# Antibody Fv mutations against a Poribacteria XRE family regulator

A lone tyrosine, flanked by small hydrophobic residues on one side and acidic residues on the other, marks this largely helical site on an XRE family transcriptional regulator from a Poribacteria bacterium. The sequence may represent just one domain. All structures and effects come from a structure prediction model, and none is measured in a laboratory.

Target: MEESKTKIEYEESSGNVFKDLGLPNPEERLAKAQLALMIYDIIDERGLTQVEAARILGISQPKVSALRNGRLASFSIERLFSFLF

Starting Fv: VH: DVQLQESGPSLVKPSQTLSLTCSVTGDSDTWDVWSWIRKFPGNRLEYMGYVFGEGFTFYNPSLKSRISITRDTSKNQYYLDLNSVTTEDTATYYCANGRLLYWGQGTLVTVSA VL: DIVLTQSPATLSVTPGNSVSLSCRASQSVGTYLHWYQQKSHESPRLLIKYVSTLLSGIPSRFSGSGSGTDFTLSINSVETEDFGMYFCQQNYSNTRTFGGGTKLEIK

Co-folded model of the target and the binder:
Amino acid sequence: MEESKTKIEYEESSGNVFKDLGLPNPEERLAKAQLALMIYDIIDERGLTQVEAARILGISQPKVSALRNGRLASFSIERLFSFLF
Amino acid sequence: DVQLQESGPSLVKPSQTLSLTCSVTGDSDTWDVWSWIRKFPGNRLEYMGYVFGEGFTFYNPSLKSRISITRDTSKNQYYLDLNSVTTEDTATYYCANGRLLYWGQGTLVTVSA
Amino acid sequence: DIVLTQSPATLSVTPGNSVSLSCRASQSVGTYLHWYQQKSHESPRLLIKYVSTLLSGIPSRFSGSGSGTDFTLSINSVETEDFGMYFCQQNYSNTRTFGGGTKLEIK
Repeated sequence: MEESKTKIEYEESSGNVFKDLGLPNPEERLAKAQLALMIYDIIDERGLTQVEAARILGISQPKVSALRNGRLASFSIERLFSFLF
Repeated sequence: DVQLQESGPSLVKPSQTLSLTCSVTGDSDTWDVWSWIRKFPGNRLEYMGYVFGEGFTFYNPSLKSRISITRDTSKNQYYLDLNSVTTEDTATYYCANGRLLYWGQGTLVTVSA
Repeated sequence: DIVLTQSPATLSVTPGNSVSLSCRASQSVGTYLHWYQQKSHESPRLLIKYVSTLLSGIPSRFSGSGSGTDFTLSINSVETEDFGMYFCQQNYSNTRTFGGGTKLEIK
């Protein structure tokens, strides 16, 4: 069975998955922030309001507010990465 | 709209730490990202870094361990510390939001003995 | 770092004429290329985001085009208020960079 890169990537904790794949682990907080800011660029490029962003991303407005304010602990790298598509 | 204003010393001696404050007022739906940029003599602009949310930071590798960007949420203020300055750090320093849409007026900092 | 090379360094123009300013990137930056104006004693002002999207309040005589590595800012019928410095800026990489600028001055 595969191995969707998405399936592997949504595991966020302590980085065993990232070590197994040889991916960098120690900057997980920075990577989340970078992904969130990439999501911001997409939202900004499309001119979306917070309400429209919530609808398109398929998440609640409190979750969009969490993204906007850098409260990223409840998001995995995989989840943030998935919002880019 | 958001307004930003830089404050701090205009003269710093070599080897000291340059410390600046960005005060943010106003209301907008922008993300909680705050940047520092500097403009050298000769019109060269350099992006220095940002702080996002509770303390996620990015620093330009050219500044490496000399730079620190921090915040005080209770005062809505953001801070730049640049350690071990030399005359090459003489520049106009700006704070801005994450998209570099809202900028402060800029403050000239001269590094001189 | 992604290097943005702007040309020409100085562009002299008579008001009423049209101009184009070039920005070339050392590698593709996708659509993450933005244009700023900076007049003497002022802070930079965002004119165009994402290659071609005009910011609210920017006159329609400004336009942007390009893709990948080659980008152009065009000003149709330059007005006296348009003179100053113009910078391109990319945020494709985490280390954001600015071009060296083009000075637009009266001929």

Numbering is sequential along each chain. Antibody residues carry VH or VL; unprefixed residues belong to the target. Each round mutates the reference, the best design so far.

Initially, VH W31 lies against the tyrosine, Y40, and against A36, L67 and R68. CDR-H2 aromatics cover A33, L37 and the G70 loop, while VL meets the acidic D41, D44 and E45.

## Round 1: VH D29→Y, VH D32→E

VH D29→Y with VH D32→E is expected to reduce affinity sharply. Both CDR-H1 aspartates make backbone hydrogen bonds with R68, and VH D32 also touches N69. The variant has no reliable pose. Larger side chains may distort the loop, though neither mutation is tested alone.

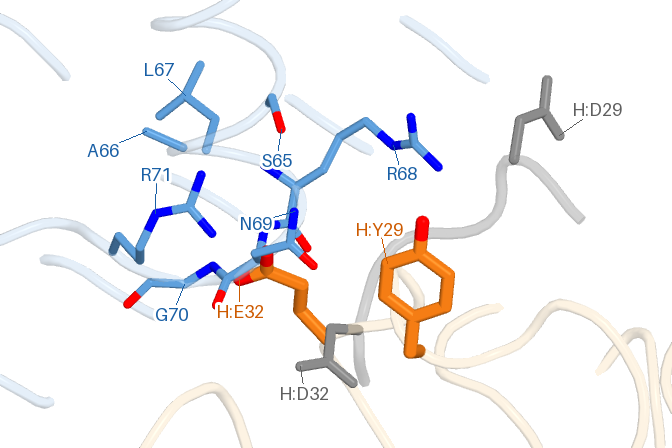
VH D29→Y and D32→E overlaid on the reference pose near R68 and N69, with old side chains gray, new ones orange and target residues blue. Each close-up shows one of several predicted models, with close polar atoms joined by dashes; a bond that most other predictions lack is treated as absent in the text.

## Round 2: VH F52→Y

VH F52→Y is predicted to stabilize the complex. The CDR-H2 ring keeps its contacts with A33, A36, L37 and G70, and the added hydroxyl hydrogen-bonds to the L67 backbone. Gaining a polar anchor without sacrificing packing probably explains the benefit. This variant becomes the reference.

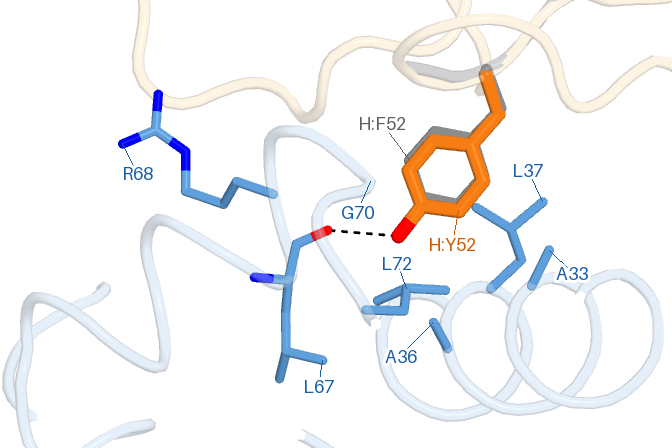
VH F52→Y in the new pose, beside A33, A36, L37 and L67.

## Round 3: VH D29→I, VH W31→I, VH F58→Y

Combining VH D29→I, W31→I and F58→Y is predicted to diminish binding greatly, and the model cannot place the variant confidently. In the reference, VH D29 only grazes R68 and VH F58 has no consistent contact, whereas VH W31 spans four target residues. Losing that broad indole is the likeliest cause, but it is not isolated.

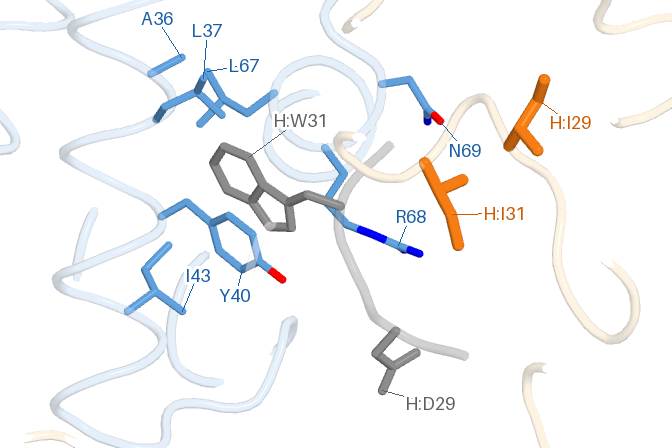
VH W31→I and D29→I overlaid on the reference pose near A36, Y40, L67 and R68.

## Round 4: VH R99→P

For VH R99→P, the predicted effect is strongly negative. The CDR-H3 arginine packs against Y40 and D44, hydrogen-bonding to the first and forming a salt bridge with the second. Proline can make neither bond and just brushes Y40. The Fv shifts, giving VH F56 new helix contacts but breaking the VL K49 salt bridge to D44 and the VL Y32 contact with D41. This reference appears to depend on its hold on the acidic patch.

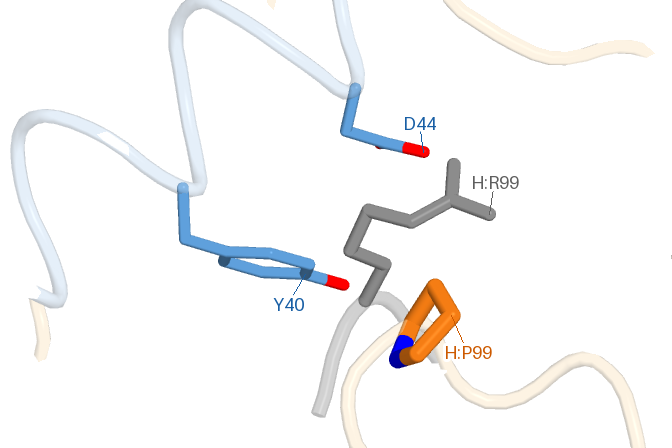
VH R99→P beside Y40 and D44.

## Round 5: VH F56→Y, VL Y32→F

VH F56→Y with VL Y32→F is expected to enhance affinity. VH Y56 retains R29, A33 and L72 and trades F18 for G70. In CDR-L1, VL F32 stays against D41 and exchanges K5 for M38, a plausible partner for a nonpolar ring. As the pose adjusts, VL Y50 gains a hydrogen bond to D41 and VH V33 reaches L37, while VH W31 leaves A36. Both mutations carry forward, their separate contributions unknown.

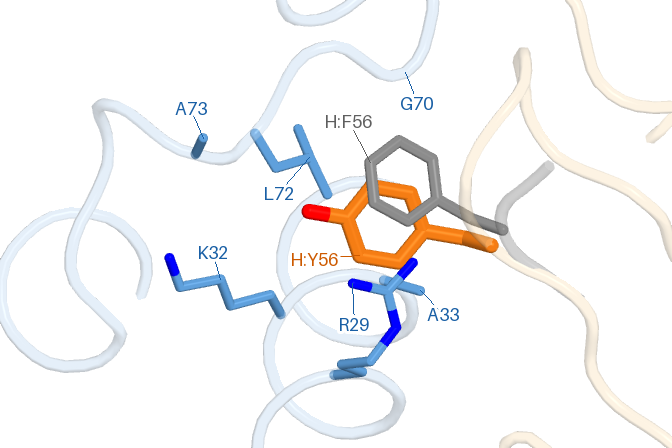
VH F56→Y in the new pose, near R29, A33, G70 and L72.

## Round 6: VH D27→L, VH G55→D, VH R99→P

The variant with VH D27→L, G55→D and R99→P is expected to be a stronger binder. VH position 27 makes no lasting contact before or after. VH D55 forms a backbone hydrogen bond with R29, which glycine scarcely reached. VH P99 packs against both L37 and Y40, and the shifted pose brings VH L100 onto Y40, although VH W31 and VL Y50 each lose a backbone hydrogen bond.

Unlike in round 4, the outgoing arginine only packs against Y40, so there may be less to lose by replacing it. The accompanying mutations could also compensate. All three enter the reference.

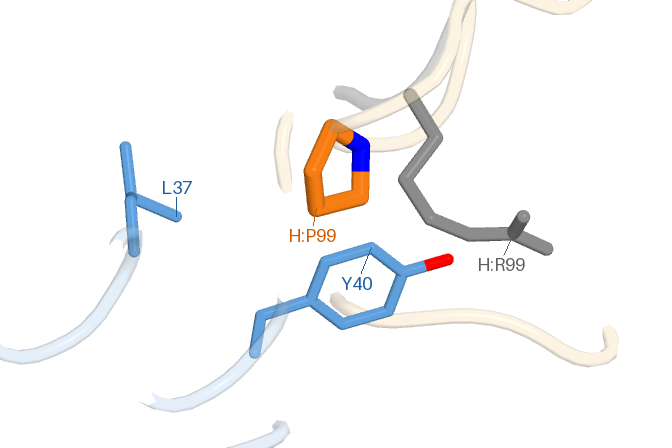
VH R99→P in the new pose, against L37 and Y40.

## Round 7: VH G53→Y

VH G53→Y is predicted to destabilize the complex severely, leaving no dependable pose. This CDR-H2 glycine lightly touches N69 and G70. A tyrosine may not fit there, or the loop may need a backbone conformation that favors glycine.

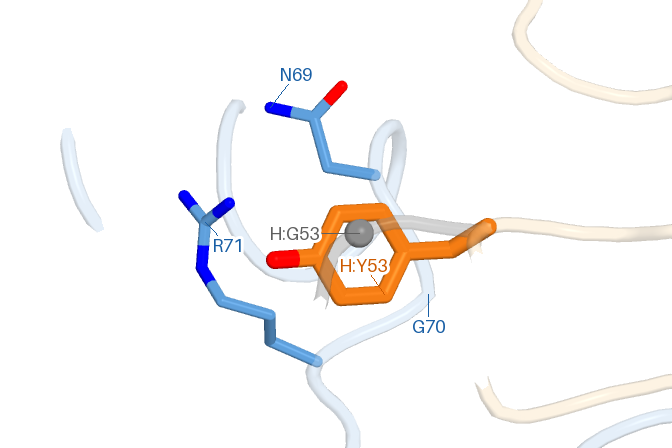
VH G53→Y next to N69, G70 and R71.

## Round 8: VH F58→M, VL N94→S

VH F58→M with VL N94→S leaves predicted affinity essentially unchanged. Methionine preserves the hydrophobic contact with L30, and serine in CDR-L3 preserves the contact with Q34. VH D55 gains a salt bridge to R29 without evident net benefit. These positions seem tolerant of modest changes, and the reference is kept.

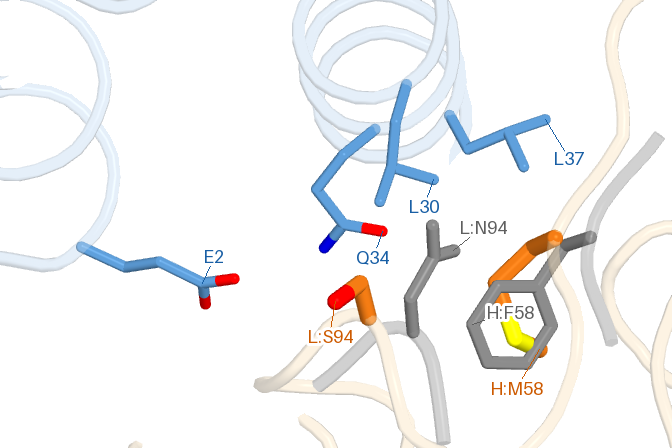
VL N94→S and VH F58→M near Q34 and L30.

## Round 9: VL Y92→F

The predicted effect of VL Y92→F is neutral. The CDR-L3 tyrosine has no persistent target contact, and phenylalanine merely skims Q34 and M38, so the hydroxyl appears dispensable. The mutation is not retained.

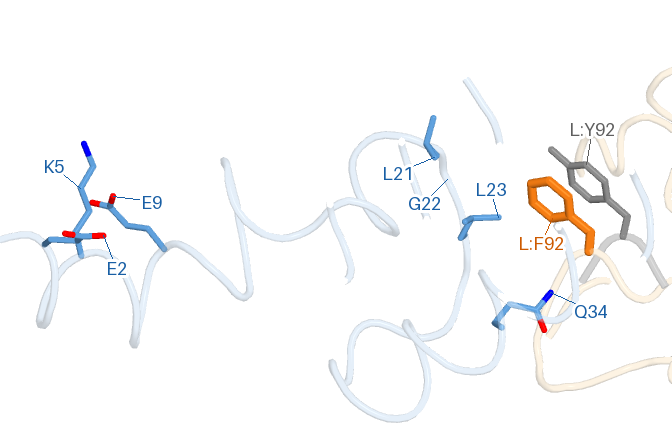
VL Y92→F with Q34, L21 and L23.

## Round 10: VH Y52→V, VH P99→F

Together, VH Y52→V and P99→F are expected to reduce affinity substantially. Valine contacts A36 and Y40 but gives up A33, L37, G70 and the L67 hydrogen bond. VH F99 keeps Y40 and swaps L37 for D44. The Fv moves, gaining contacts through VH W31 and V33 but losing the VL K49 salt bridge and VH L100 packing. Shrinking one side chain while enlarging another may unseat the interface.

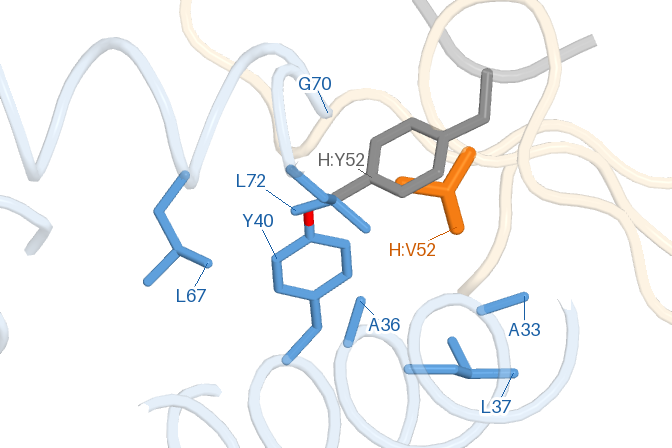
VH Y52→V among A33, A36, L37, Y40 and L67.

## Round 11: VH Y52→D, VH D55→G

VH Y52→D with VH D55→G is predicted to diminish binding markedly, and no credible pose emerges. Aspartate would put a charge on the nonpolar surface that tyrosine covers. Reverting VH D55 may also cost the R29 hydrogen bond, but earlier references accommodate glycine there, making VH position 52 the likelier cause.

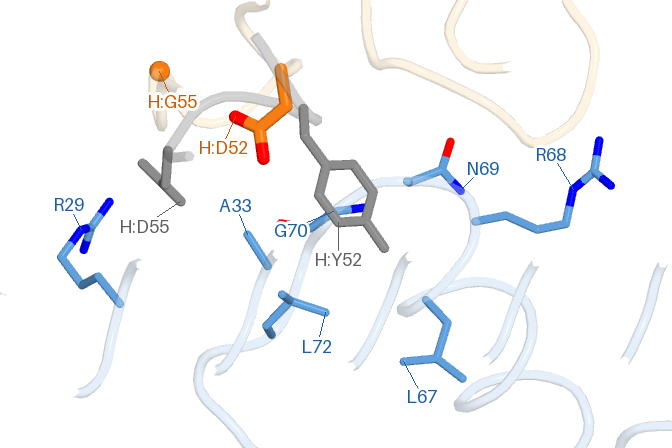
VH Y52→D and D55→G overlaid on the reference pose near R29, A33 and L67.

## Round 12: VH Y52→G, VL S93→D

With VH Y52→G and VL S93→D, the Fv is expected to be a much weaker binder. Its placement is uncertain. VL S93 has no regular target contact, so the loss more plausibly reflects removal of the ring and hydroxyl that engage A33, L37 and L67.

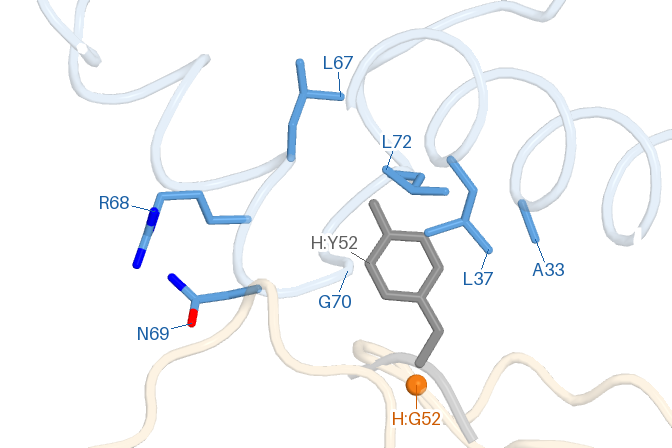
VH Y52→G overlaid on the reference pose near A33, L37, L67 and G70.

## Round 13: VH D29→Y, VH Y50→F, VL F32→L

The predicted effect of VH D29→Y, VH Y50→F and VL F32→L is large and negative. VH position 29 still grazes R68, VL L32 still meets D41, and VH F50 keeps L37 but loses A33. The pose shifts and VH L100 leaves Y40. These small contact changes do not readily explain so large a drop.

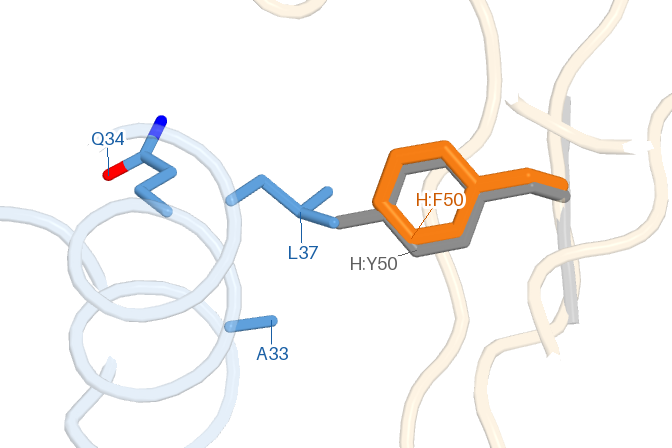
VH Y50→F beside A33, Q34 and L37.

## Round 14: VH Y50→L, VL Y50→T, VL N94→S

VH Y50→L, VL Y50→T and VL N94→S together are predicted to destabilize the complex considerably. In CDR-L2, VL Y50 hydrogen-bonds to D41 and D44 and packs along all three acidic residues; the shorter threonine reaches only E45. VH L50 keeps L37 but loses A33, and VL S94 retains Q34. The displaced Fv also loses the VL T31 bond to E45 and VH L100 packing on Y40. Since VL N94→S is tolerated in round 8, the tyrosine replacements are the main suspects.

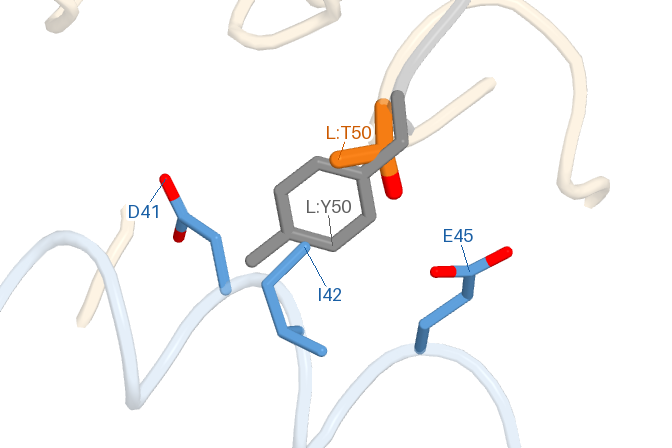
VL Y50→T in the new pose, near D41 and E45.

## Round 15: VH T30→Q, VH W31→D, VL Y50→K

VH T30→Q, VH W31→D and VL Y50→K are expected to reduce affinity steeply, with no trustworthy pose. VH T30 is marginal to the interface, but both aromatics make extensive contacts. Lysine complements the acidic patch in charge, yet any such benefit appears insufficient when both rings are removed.

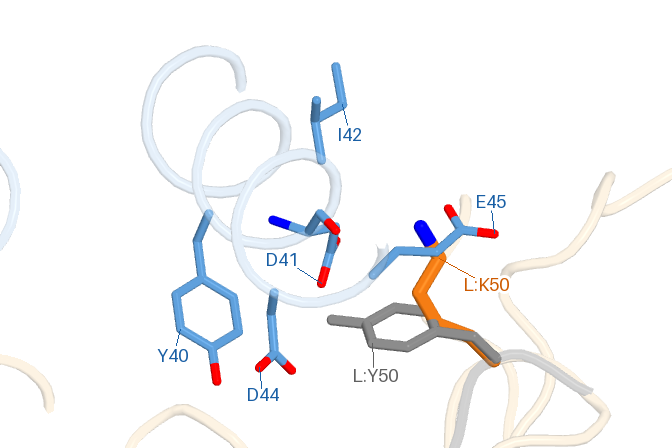
VL Y50→K overlaid on the reference pose near D41, D44 and E45.

## Round 16: VH Y52→N, VH G53→R, VL N94→G

The combination of VH Y52→N, VH G53→R and VL N94→G is predicted to diminish binding heavily, and the pose is unresolved. Asparagine lacks the tyrosine's reach and nonpolar surface, arginine may crowd N69 and G70, and glycine removes the side chain beside Q34. Their individual effects cannot be separated.

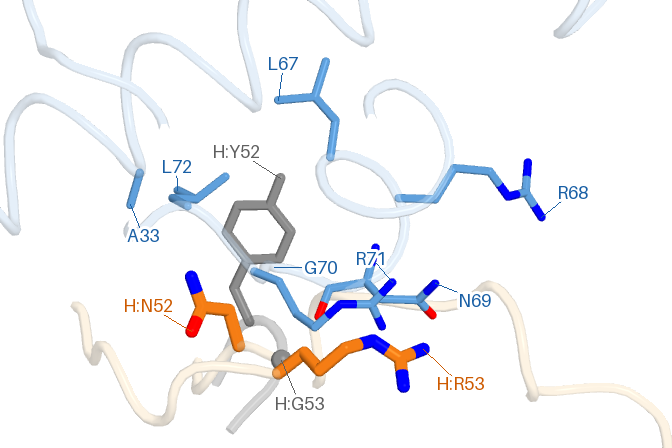
VH Y52→N and G53→R overlaid on the reference pose near A33, L67, N69 and G70.

## Final design and site preferences

The best design is the round 6 reference, carrying VH D27→L, F52→Y, G55→D, F56→Y and R99→P, plus VL Y32→F. It has a confidently modelled interface and is expected to be a much stronger binder than the starting Fv.

Final Fv: VH: DVQLQESGPSLVKPSQTLSLTCSVTGLSDTWDVWSWIRKFPGNRLEYMGYVYGEDYTFYNPSLKSRISITRDTSKNQYYLDLNSVTTEDTATYYCANGPLLYWGQGTLVTVSA VL: DIVLTQSPATLSVTPGNSVSLSCRASQSVGTFLHWYQQKSHESPRLLIKYVSTLLSGIPSRFSGSGSGTDFTLSINSVETEDFGMYFCQQNYSNTRTFGGGTKLEIK

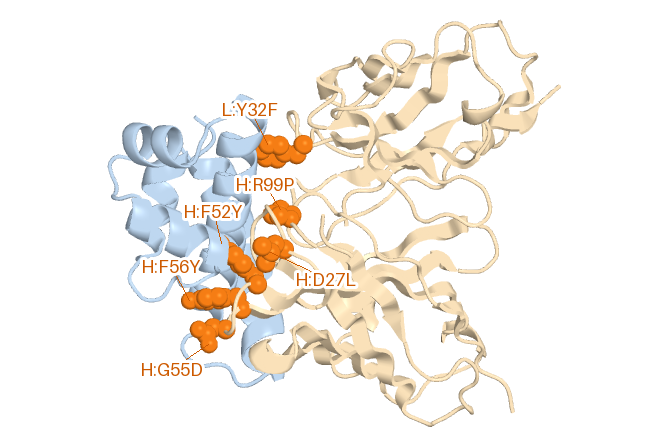
The final complex, with the target pale blue, the Fv pale orange and mutated side chains as orange spheres.

The predictions favor aromatic coverage of the nonpolar surface: tryptophan at VH 31 against Y40 and L67, and tyrosines at VH 50, 52 and 56 around A33, L37 and G70. VH Y52 has the clearest support, pairing ring packing with a hydrogen bond to the L67 backbone. At the acidic patch, they favor hydrogen-bond donors at VL Y50, T31 and N91, with a positive charge at framework residue VL K49. Backbone bonds from VH D32 to R68 and VH D55 to R29 secure the edges. Proline at VH 99 suits L37 and Y40 only in some backgrounds, while VH 58, VL 92 and VL 94 tolerate conservative changes.

The predictions disfavor bulk at VH G53. On evidence from combined mutations, they also argue against large hydrophobic residues at VH 29 and against smaller or charged replacements for VH W31, VH Y52 and VL Y50.